A site that mixes acidic and basic side chains with small nonpolar patches and exposed backbone poses a problem of fit: a binder must cover the patches while repaying each polar group for the water it loses. The site here belongs to a HicA-family addiction module toxin from Candidatus Lloydbacteria, and the binder is an antibody Fv. Every structure and binding effect described is computed; none has been measured.

Target sequence: MGEGYRRKINNCTPANVLSMFDRLGGFSTKECRRHTKVTHDKTSSATLVPRHSKINRHLLRDIIEDYLVAKLGFDEEEVYKNLKC

Starting Fv: VH: EVQLQESGPSLVKPSQTLSLTCSVTGDSITSNHWSWIRKFPGNKLEYMGYISSRGSTYYHPSLKSRISITRDTSKNQYYLQLNSVTTEDTATYYCARHNGVYWGQGTSVTVSS VL: DIVLTQSPATLSVTPGDSVSLSCRASQSVGGFLHWYQQKSHESPRLLIKYADTLMSGIPSRFSGSGSGTDFTLSINSVETEDFGMYFCQQSNSKNSTFGGGTKLEIK

Structure prediction before any mutation:
């Protein structure tokens, strides 16, 4: 259960990441030219998900650990369980 | 079930280093972020900082020159070190999972000569 | 730093009374305002996150409201187990801060 979840962040697509937000619940999306803006409904705090190509693993890790866990207080293990790449 | 327990000395002399241990069961310390919080006499709570699932740290700016949060993943423990303590560091110290859902029972530390 | 001011400092009530506790922030914290209860000799217990989201296992007599700078924790029909300290916490900034607390005590 420990760090094995982090290996799931290789080869993730924008669709995989947006589905993770959908499974977690409480987020709204707005598509822009280069990015989808994902907003947490209760706090209005937002992050950007690129629309094209595979997601850079460092960016995805920052979305999970800095935005979802550190800022929003999600349980990290639950976030990774909802990320299906 | 996730459980956290603080351990360490209850009495520390001024100018010494305060060292506390948080033992975590029911969760891996590499799977979440983990915090230290303290409560002063008079019921004032202060957020001290955290260690991330990757081992990176964030510290309250007022403590940054004196504080260190570290971990030992093989023991599933993380630690608080606070250098150069004064009587103003007298408090109850809590470890907690960063999102505030799980807390240790707290450990009372008195800084006195 | 964002200062959270809780009022009143002490609130004396009889079981069955309904009460409201105030938390005001020195600048906007959006929806990043959380409420804790701490009874004597216990650790803080998270009651409400994001201003109004009741945590699992917390009785429905607790509710929260507000956004930005002005927040309220309400207890409808206080029960004897509700007496203790109540703290608000903001997590809008990395330098998270707590309010000074409101003591809820029996009249």
């Amino acid at each position: 259960m420990g760090e094995g979840y982090r290996r799931k962040i290789n080869n993730c697509t924008p669709a995989n990441v947006l589905s993770m937000f959908d499974r977690l619940g409480g987020f709204s999306t707005k598509e822009c030219r280069r990015h989808t803006k994902v907003t947490h409904d209760k706090t209005s705090s937002a992050t950007l998900v690129p629309r094209h190509s595979k997601i850079n693993r460092h960016l995805l890790r920052d979305i999970i650990e800095d935005y979802l866990v550190a800022k929003l207080g999600f349980d990290e293990e639950e976030v990774y369980k909802n990320l299906k790449c | 079930e996730v459980q956290l327990q603080e351990s360490g000395p209850s009495l520390v002399k001024p100018s010494q280093t305060l060292s506390l241990t948080c033992s975590v069961t029911g969760d891996s310390i590499t799977s979440n972020h983990w915090s230290w919080i303290r409560k002063f006499p008079g019921n004032k709570l202060e957020y001290m900082g955290y260690i991330s699932s990757r081992g990176s740290t964030y510290y309250h700016p007022s403590l940054k020159s004196r504080i260190s949060i570290t971990r030992d993943t093989s023991k599933n423990q993380y630690y608080l070190q606070l250098n150069s303590v004064t009587t103003e560091d007298t408090a109850t110290y809590y470890c907690a999972r960063h999102n505030g859902v799980y807390w240790g029972q707290g450990t009372s530390v008195t800084v006195s000569s | 730093d964002i200062v959270l001011t809780q009022s009143p400092a002490t609130l004396s009530v009889t079981p069955g009374d309904s009460v409201s506790l105030s938390c005001r922030a020195s600048q906007s914290v959006g929806g990043f305002l959380h409420w804790y209860q701490q009874k004597s000799h216990e650790s803080p217990r998270l009651l409400i996150k994001y201003a109004d989201t009741l945590m699992s296992g917390i009785p429905s007599r607790f509710s929260g409201s507000g956004s930005g700078t002005d927040f309220t924790l309400s207890i409808n029909s206080v029960e004897t187990e509700d007496f203790g300290m109540y703290f608000c916490q903001q997590s809008n900034s990395k330098n998270s801060t707590f309010g000074g607390g409101t003591k809820l005590e029996i009249k």

Numbering is sequential along each chain, and residues without a heavy-chain or light-chain label belong to the target. Each mutant is made from, and compared with, the working design, the best so far.

The first mutant combines heavy-chain Ser31Asp + light-chain Phe32Pro. The serine grazes target Glu76 and Glu77, while the phenylalanine rests against Thr43, Ser45, Lys71 and Leu72. The predicted effect is strongly negative, and no reliable binding geometry emerges. Either the added charge near the glutamates or the lost ring could be responsible.

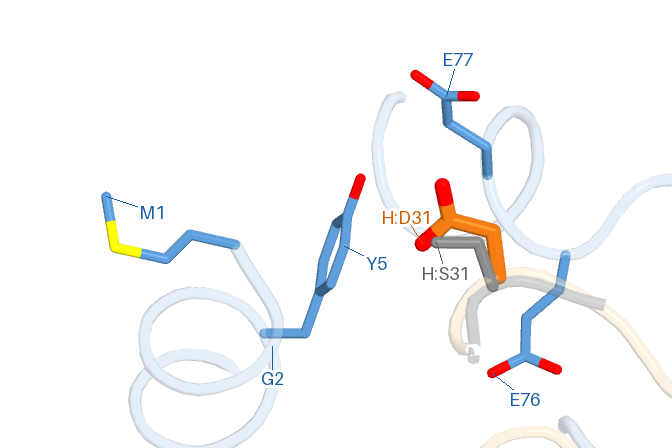
Heavy-chain Ser31Asp near target Glu76 and Glu77, with the old side chain gray, the new one orange and target residues blue. These views use one predicted model apiece and draw its polar contacts as dashes; only those that persist from model to model count as bonds in the text.

Light-chain Thr53Ile replaces a residue at the edge of target Lys42. By the model, this mutant is far less likely to bind and cannot be placed with confidence. So faint an original contact explains little, though a hydroxyl may suit the lysine better than hydrocarbon does.

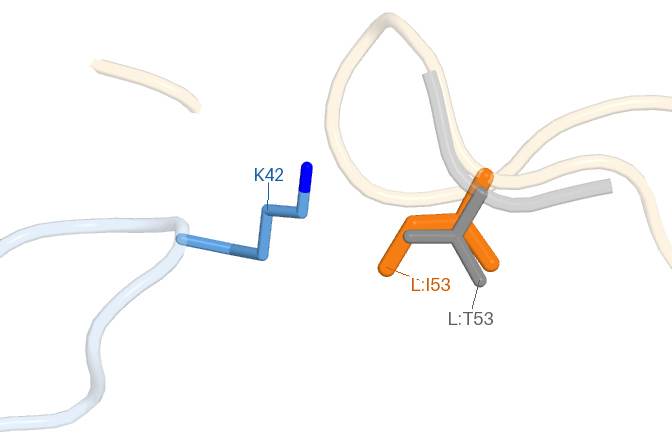
Light-chain Thr53Ile beside target Lys42.

Heavy-chain His33Phe + light-chain Asn92Tyr + light-chain Ser93Thr come next. The histidine lies against target Glu65, Val69 and Ala70 and hydrogen-bonds to the Glu65 backbone. The asparagine bonds through its own backbone to Lys71, and the serine has no steady partner. The combination is expected to help and becomes the working design. Phenylalanine covers the same patch without the hydrogen bond, and tyrosine keeps the Lys71 link. The pose shifts, costing heavy-chain His98 its packing against Ala70 and heavy-chain Asn99 its contacts with Gly73. A nonpolar ring plausibly suits valine and alanine, but no substitution can be credited alone.

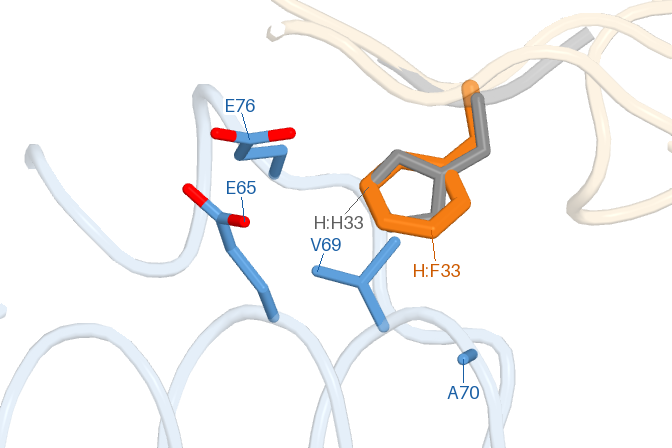
Heavy-chain His33Phe with target Glu65, Val69, Ala70 and Glu76.

Light-chain Asp52Ser alters an aspartate that forms a salt bridge with target Lys42. The substitution is predicted to stabilize the complex and is carried forward. Serine hydrogen-bonds to the lysine, heavy-chain Ser31 gains a bond to Arg7, and heavy-chain His98 and Asn99 settle back against Ala70 and Gly73. A small neutral partner may cost less to dehydrate and let the whole Fv sit better.

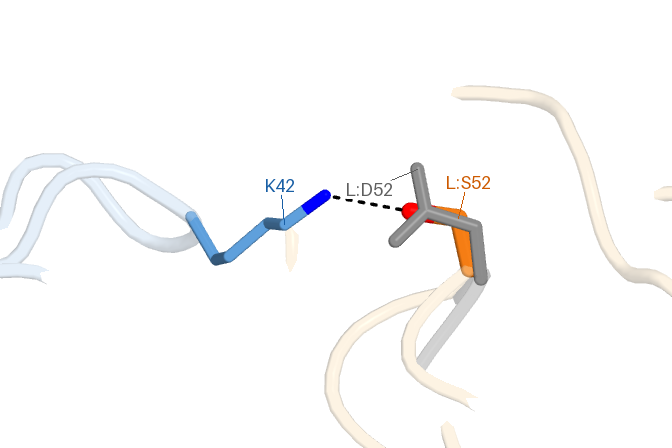
Light-chain Asp52Ser beside target Lys42.

In heavy-chain Arg97Gln + light-chain Gly30Ser, the arginine starts in a salt bridge with target Asp75 and the glycine has no lasting contact. The predicted effect is positive, and both enter the working design. Glutamine only brushes Asp75 and heavy-chain Asn99 loosens from Gly73, but the new serine bonds to the Thr43 backbone and light-chain Thr53 bonds to Lys42. These hydrogen bonds may outweigh the lost ion pair.

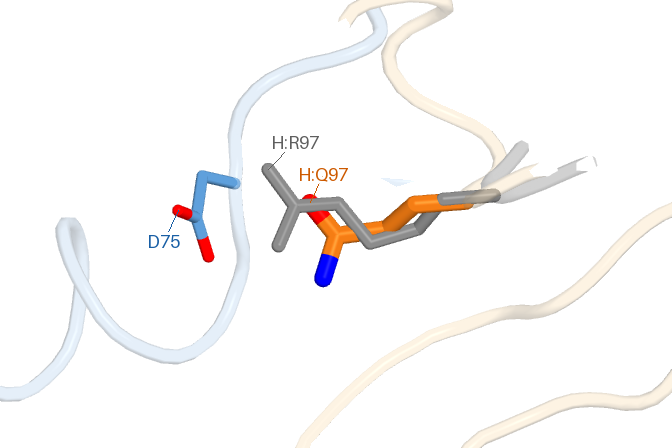
Heavy-chain Arg97Gln beside target Asp75.

The next mutant is heavy-chain Ile29Val + Phe33Tyr + Arg54Ser. The isoleucine makes no steady contact, the phenylalanine covers the target's Val69 patch, and the arginine lies along Arg61 and Glu65, forming a salt bridge with the latter. Together they are expected to hurt badly. Tyrosine keeps the packing and bonds to the Glu65 backbone, but serine hardly reaches Glu65, and heavy-chain Asp27 approaches the like-charged Asp75. Losing the arginine's reach and charge is one plausible cause.

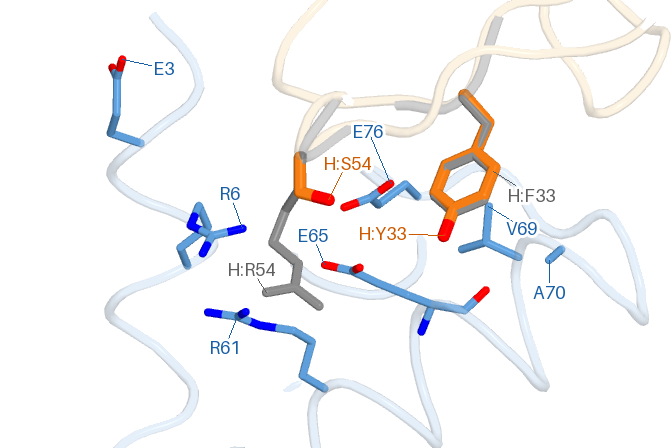
Heavy-chain Phe33Tyr + Arg54Ser with target Arg61, Glu65, Val69 and Ala70.

Heavy-chain Thr30Pro + light-chain Ser91Leu changes a threonine with no steady partner and a serine that skims target Lys71. The model makes this mutant less likely to bind. Proline and leucine only graze Arg7 and Lys71, respectively, and heavy-chain Ser31 gains contact with Glu77. These contacts do not explain the decline.

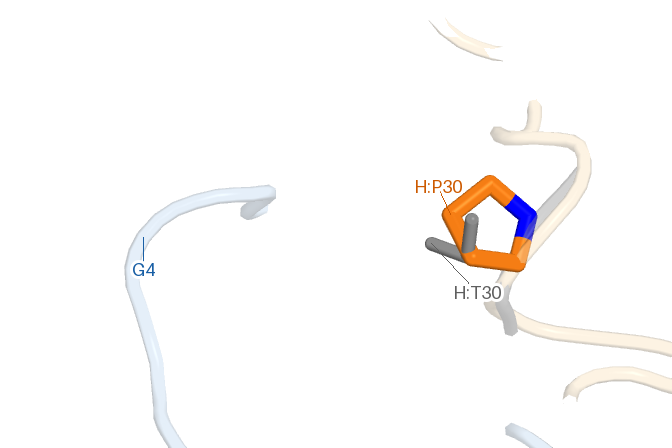
Heavy-chain Thr30Pro near target Gly4.

Heavy-chain Phe33Asp + Arg54Gly replaces the ring over target Val69 and Ala70 and the arginine paired with Glu65. The pair is predicted to destabilize the complex severely, leaving its geometry uncertain. A carboxylate probably fits poorly against a nonpolar patch beside a glutamate, especially with the arginine gone.

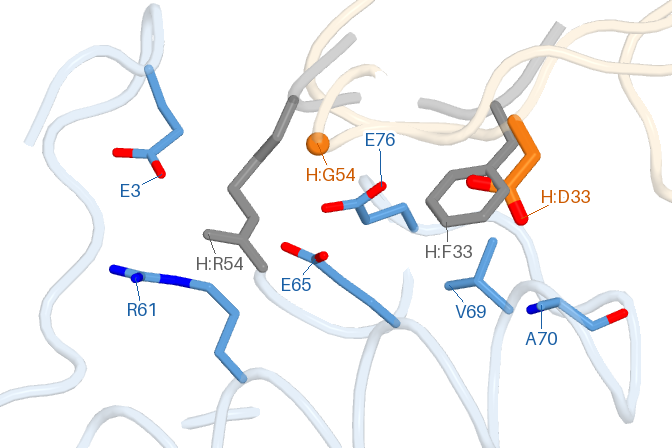
Heavy-chain Phe33Asp + Arg54Gly, laid onto the earlier design's pose, with target Arg61, Glu65, Val69 and Ala70.

Heavy-chain Ser31Thr + light-chain Ser52Arg alters serines that hydrogen-bond to target Arg7 and Lys42, respectively. The predicted effect is sharply negative, with no dependable pose. Arginine beside lysine invites repulsion, although the threonine's extra methyl may also matter.

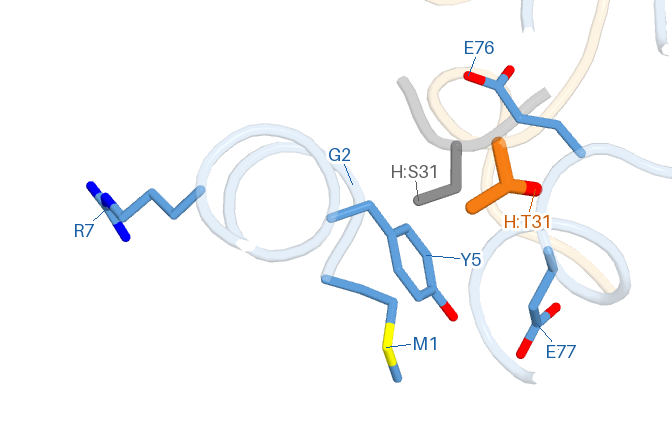
Heavy-chain Ser31Thr near target Arg7, Glu76 and Glu77.

Heavy-chain Phe33Leu + light-chain Ser30Gly + light-chain Tyr92Leu involves residues that meet the target's Val69 patch, Thr43 backbone and Lys71, in that order. Binding becomes much less likely, by the model. The heavy-chain leucine reaches Val69 and Ala70 but not Glu65. The Lys71 link survives, while the Thr43 bond and the bond from light-chain Thr53 to Lys42 vanish. Thinner packing and lost hydrogen bonds may both contribute.

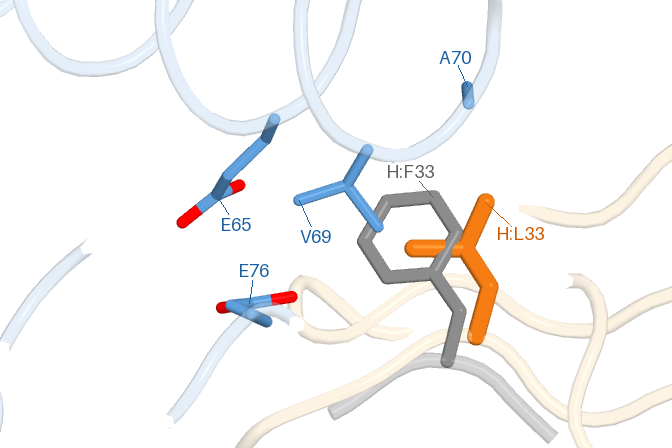
Heavy-chain Phe33Leu with target Glu65, Val69 and Ala70.

Light-chain Tyr50Met changes a tyrosine that nestles against target His40, Lys42, Thr43 and Leu72 and hydrogen-bonds to the Leu72 backbone. It is expected to hurt greatly. Methionine touches the same residues but lacks the bond, suggesting that coverage alone cannot replace a rigid ring bearing a hydroxyl.

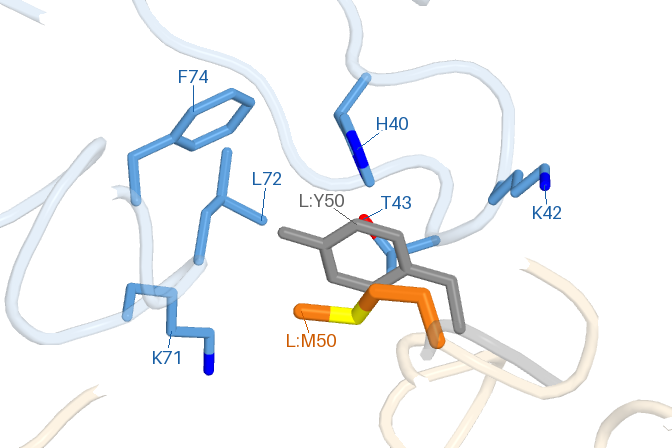
Light-chain Tyr50Met among target His40, Lys42, Thr43 and Leu72.

Light-chain Gly31His adds a side chain where glycine just skirts target Lys42 and Thr43. The model predicts marked destabilization. Histidine presses against both, but light-chain Ser52 and Thr53 lose their bonds to Lys42, and heavy-chain His98 loses its packing against Ala70. The ring probably crowds the lysine's other partners.

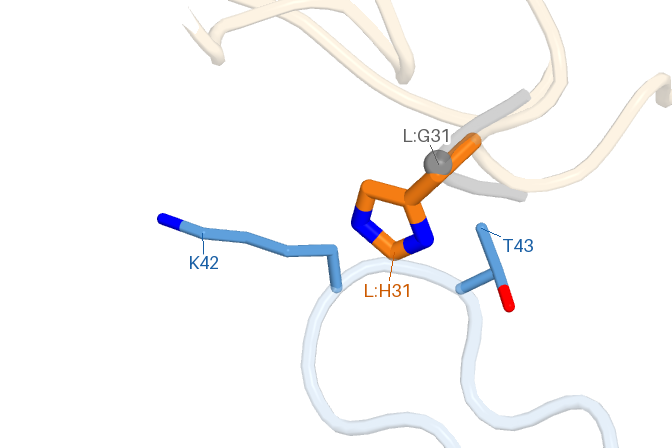
Light-chain Gly31His beside target Lys42 and Thr43.

Light-chain Tyr50Leu returns to the tyrosine lodged between target His40 and Leu72. A large negative effect is predicted. Leucine makes only glancing contacts and no hydrogen bond, and light-chain Lys49 loses its bond to the Gly73 backbone. The shorter, branched side chain apparently cannot fill the space.

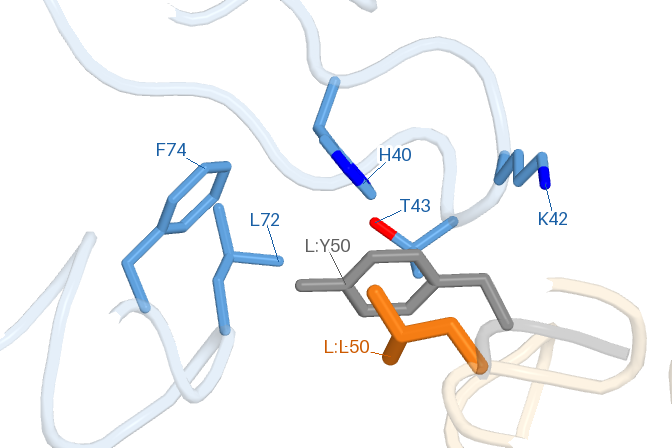
Light-chain Tyr50Leu among target His40, Lys42, Thr43 and Leu72.

Light-chain Tyr50Ser + Ser52Asp changes that tyrosine together with a serine bonded to target Lys42. The pair is expected to hurt considerably. The new serine contacts only Lys42, and aspartate restores the salt bridge there, while heavy-chain Arg54 loses its own with Glu65. The regained ion pair seems unable to offset the missing ring.

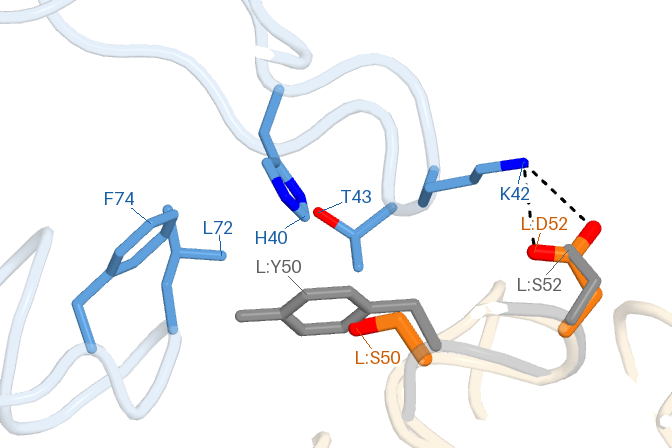
Light-chain Tyr50Ser + Ser52Asp with target His40, Lys42, Thr43 and Leu72.

Light-chain Ser30Thr modifies the serine bonded to the target's Thr43 backbone. The predicted effect is about neutral, and the working design keeps serine. Threonine makes the same bond, so the hydroxyl appears to matter more than the methyl.

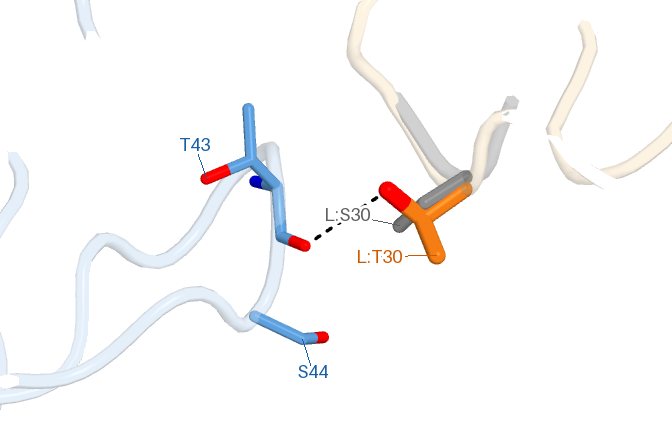
Light-chain Ser30Thr beside target Thr43 and Ser44.

Light-chain Tyr50Thr puts a small alcohol in place of the ring that spans target His40, Lys42, Thr43 and Leu72. This mutant is far less likely to bind, by the model. Threonine meets only His40 and Thr43, its hydroxyl presumably too short in reach for the Leu72 backbone.

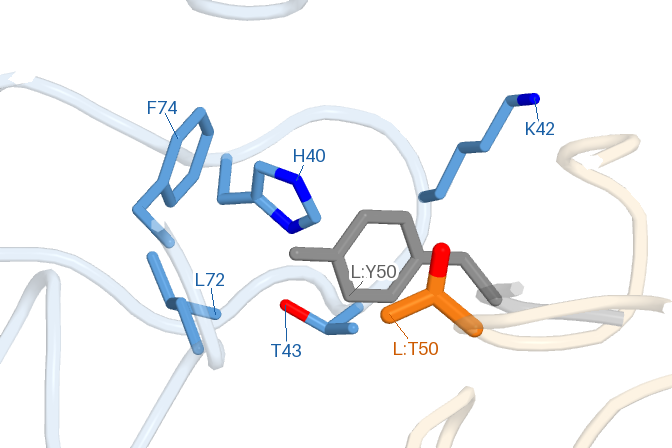
Light-chain Tyr50Thr among target His40, Lys42, Thr43 and Leu72.

Heavy-chain Ser53Lys + Asn99Met replaces a serine hydrogen-bonded to target Glu76 and an asparagine lying loosely by Gly73, Phe74 and Asp75. Severe destabilization is predicted, and the mutant has no convincing placement. Lysine would complement the glutamate's charge, but either longer side chain may lack room.

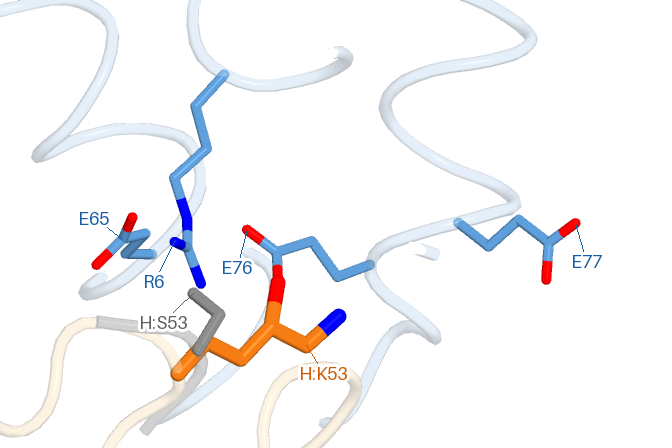
Heavy-chain Ser53Lys near target Glu65, Glu76 and Glu77.

Heavy-chain Phe33His + light-chain Ser30Gly + light-chain Ser52Asp restores starting residues where the working design meets the target's Val69 patch, Thr43 backbone and Lys42. The predicted effect is heavily negative. Histidine bonds to Glu76 and the Glu65 backbone, and aspartate pairs with Lys42, but the Thr43 bond and the bond from light-chain Thr53 to Lys42 disappear. The new polar contacts may not repay their dehydration.

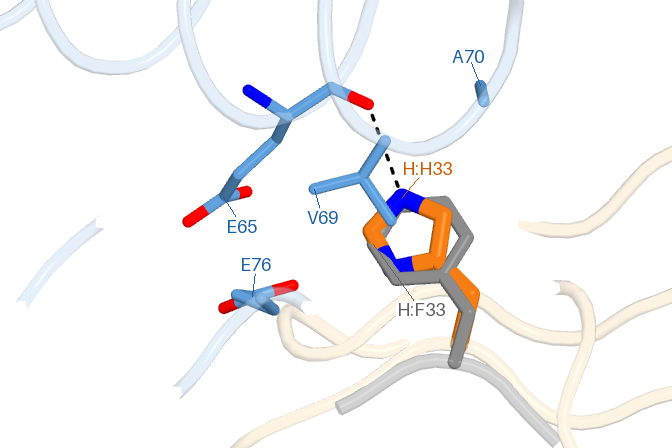
Heavy-chain Phe33His with target Glu65, Val69, Ala70 and Glu76.

The best design overall carries heavy-chain His33Phe + Arg97Gln and light-chain Gly30Ser + Asp52Ser + Asn92Tyr + Ser93Thr. It is predicted to be far more likely to bind than the starting Fv, and its interface is modelled with confidence.

Final Fv: VH: EVQLQESGPSLVKPSQTLSLTCSVTGDSITSNFWSWIRKFPGNKLEYMGYISSRGSTYYHPSLKSRISITRDTSKNQYYLQLNSVTTEDTATYYCAQHNGVYWGQGTSVTVSS VL: DIVLTQSPATLSVTPGDSVSLSCRASQSVSGFLHWYQQKSHESPRLLIKYASTLMSGIPSRFSGSGSGTDFTLSINSVETEDFGMYFCQQSYTKNSTFGGGTKLEIK

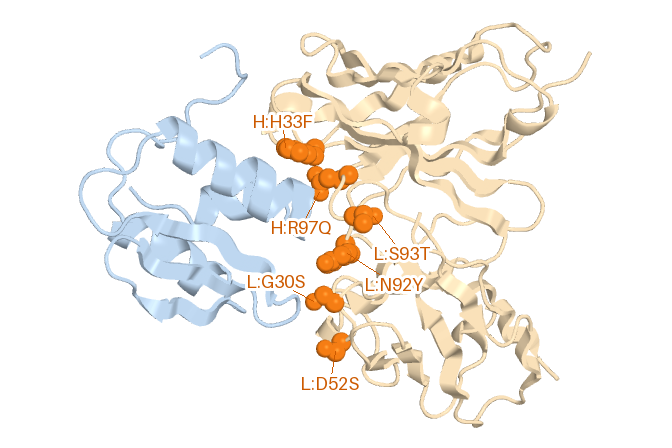
The final complex, with the target pale blue, the binder pale orange and side chains that differ from the start as orange spheres.

For this target, the predictions favor aromatic anchors surrounded by small hydrogen-bonding side chains. The clearest need is light-chain Tyr50, which covers target His40, Lys42, Thr43 and Leu72 and bonds to the Leu72 backbone. Heavy-chain Phe33 over Val69 and Ala70, heavy-chain Arg54 against Glu65 and light-chain Phe32 against Lys71 and Leu72 also appear worth keeping, although each changes only alongside other substitutions. Neutral hydroxyls suit the remaining polar partners: light-chain Ser52 and Thr53 for Lys42, serine or threonine at light-chain position 30 for the Thr43 backbone, and heavy-chain Ser31 and Ser53 for Arg7 and Glu76. The predictions discourage replacing the light-chain Tyr50 ring, adding bulk at light-chain Gly31, placing hydrocarbon or charge at the hydroxyl positions around Lys42, and assuming that a salt bridge must beat a well-placed hydrogen bond.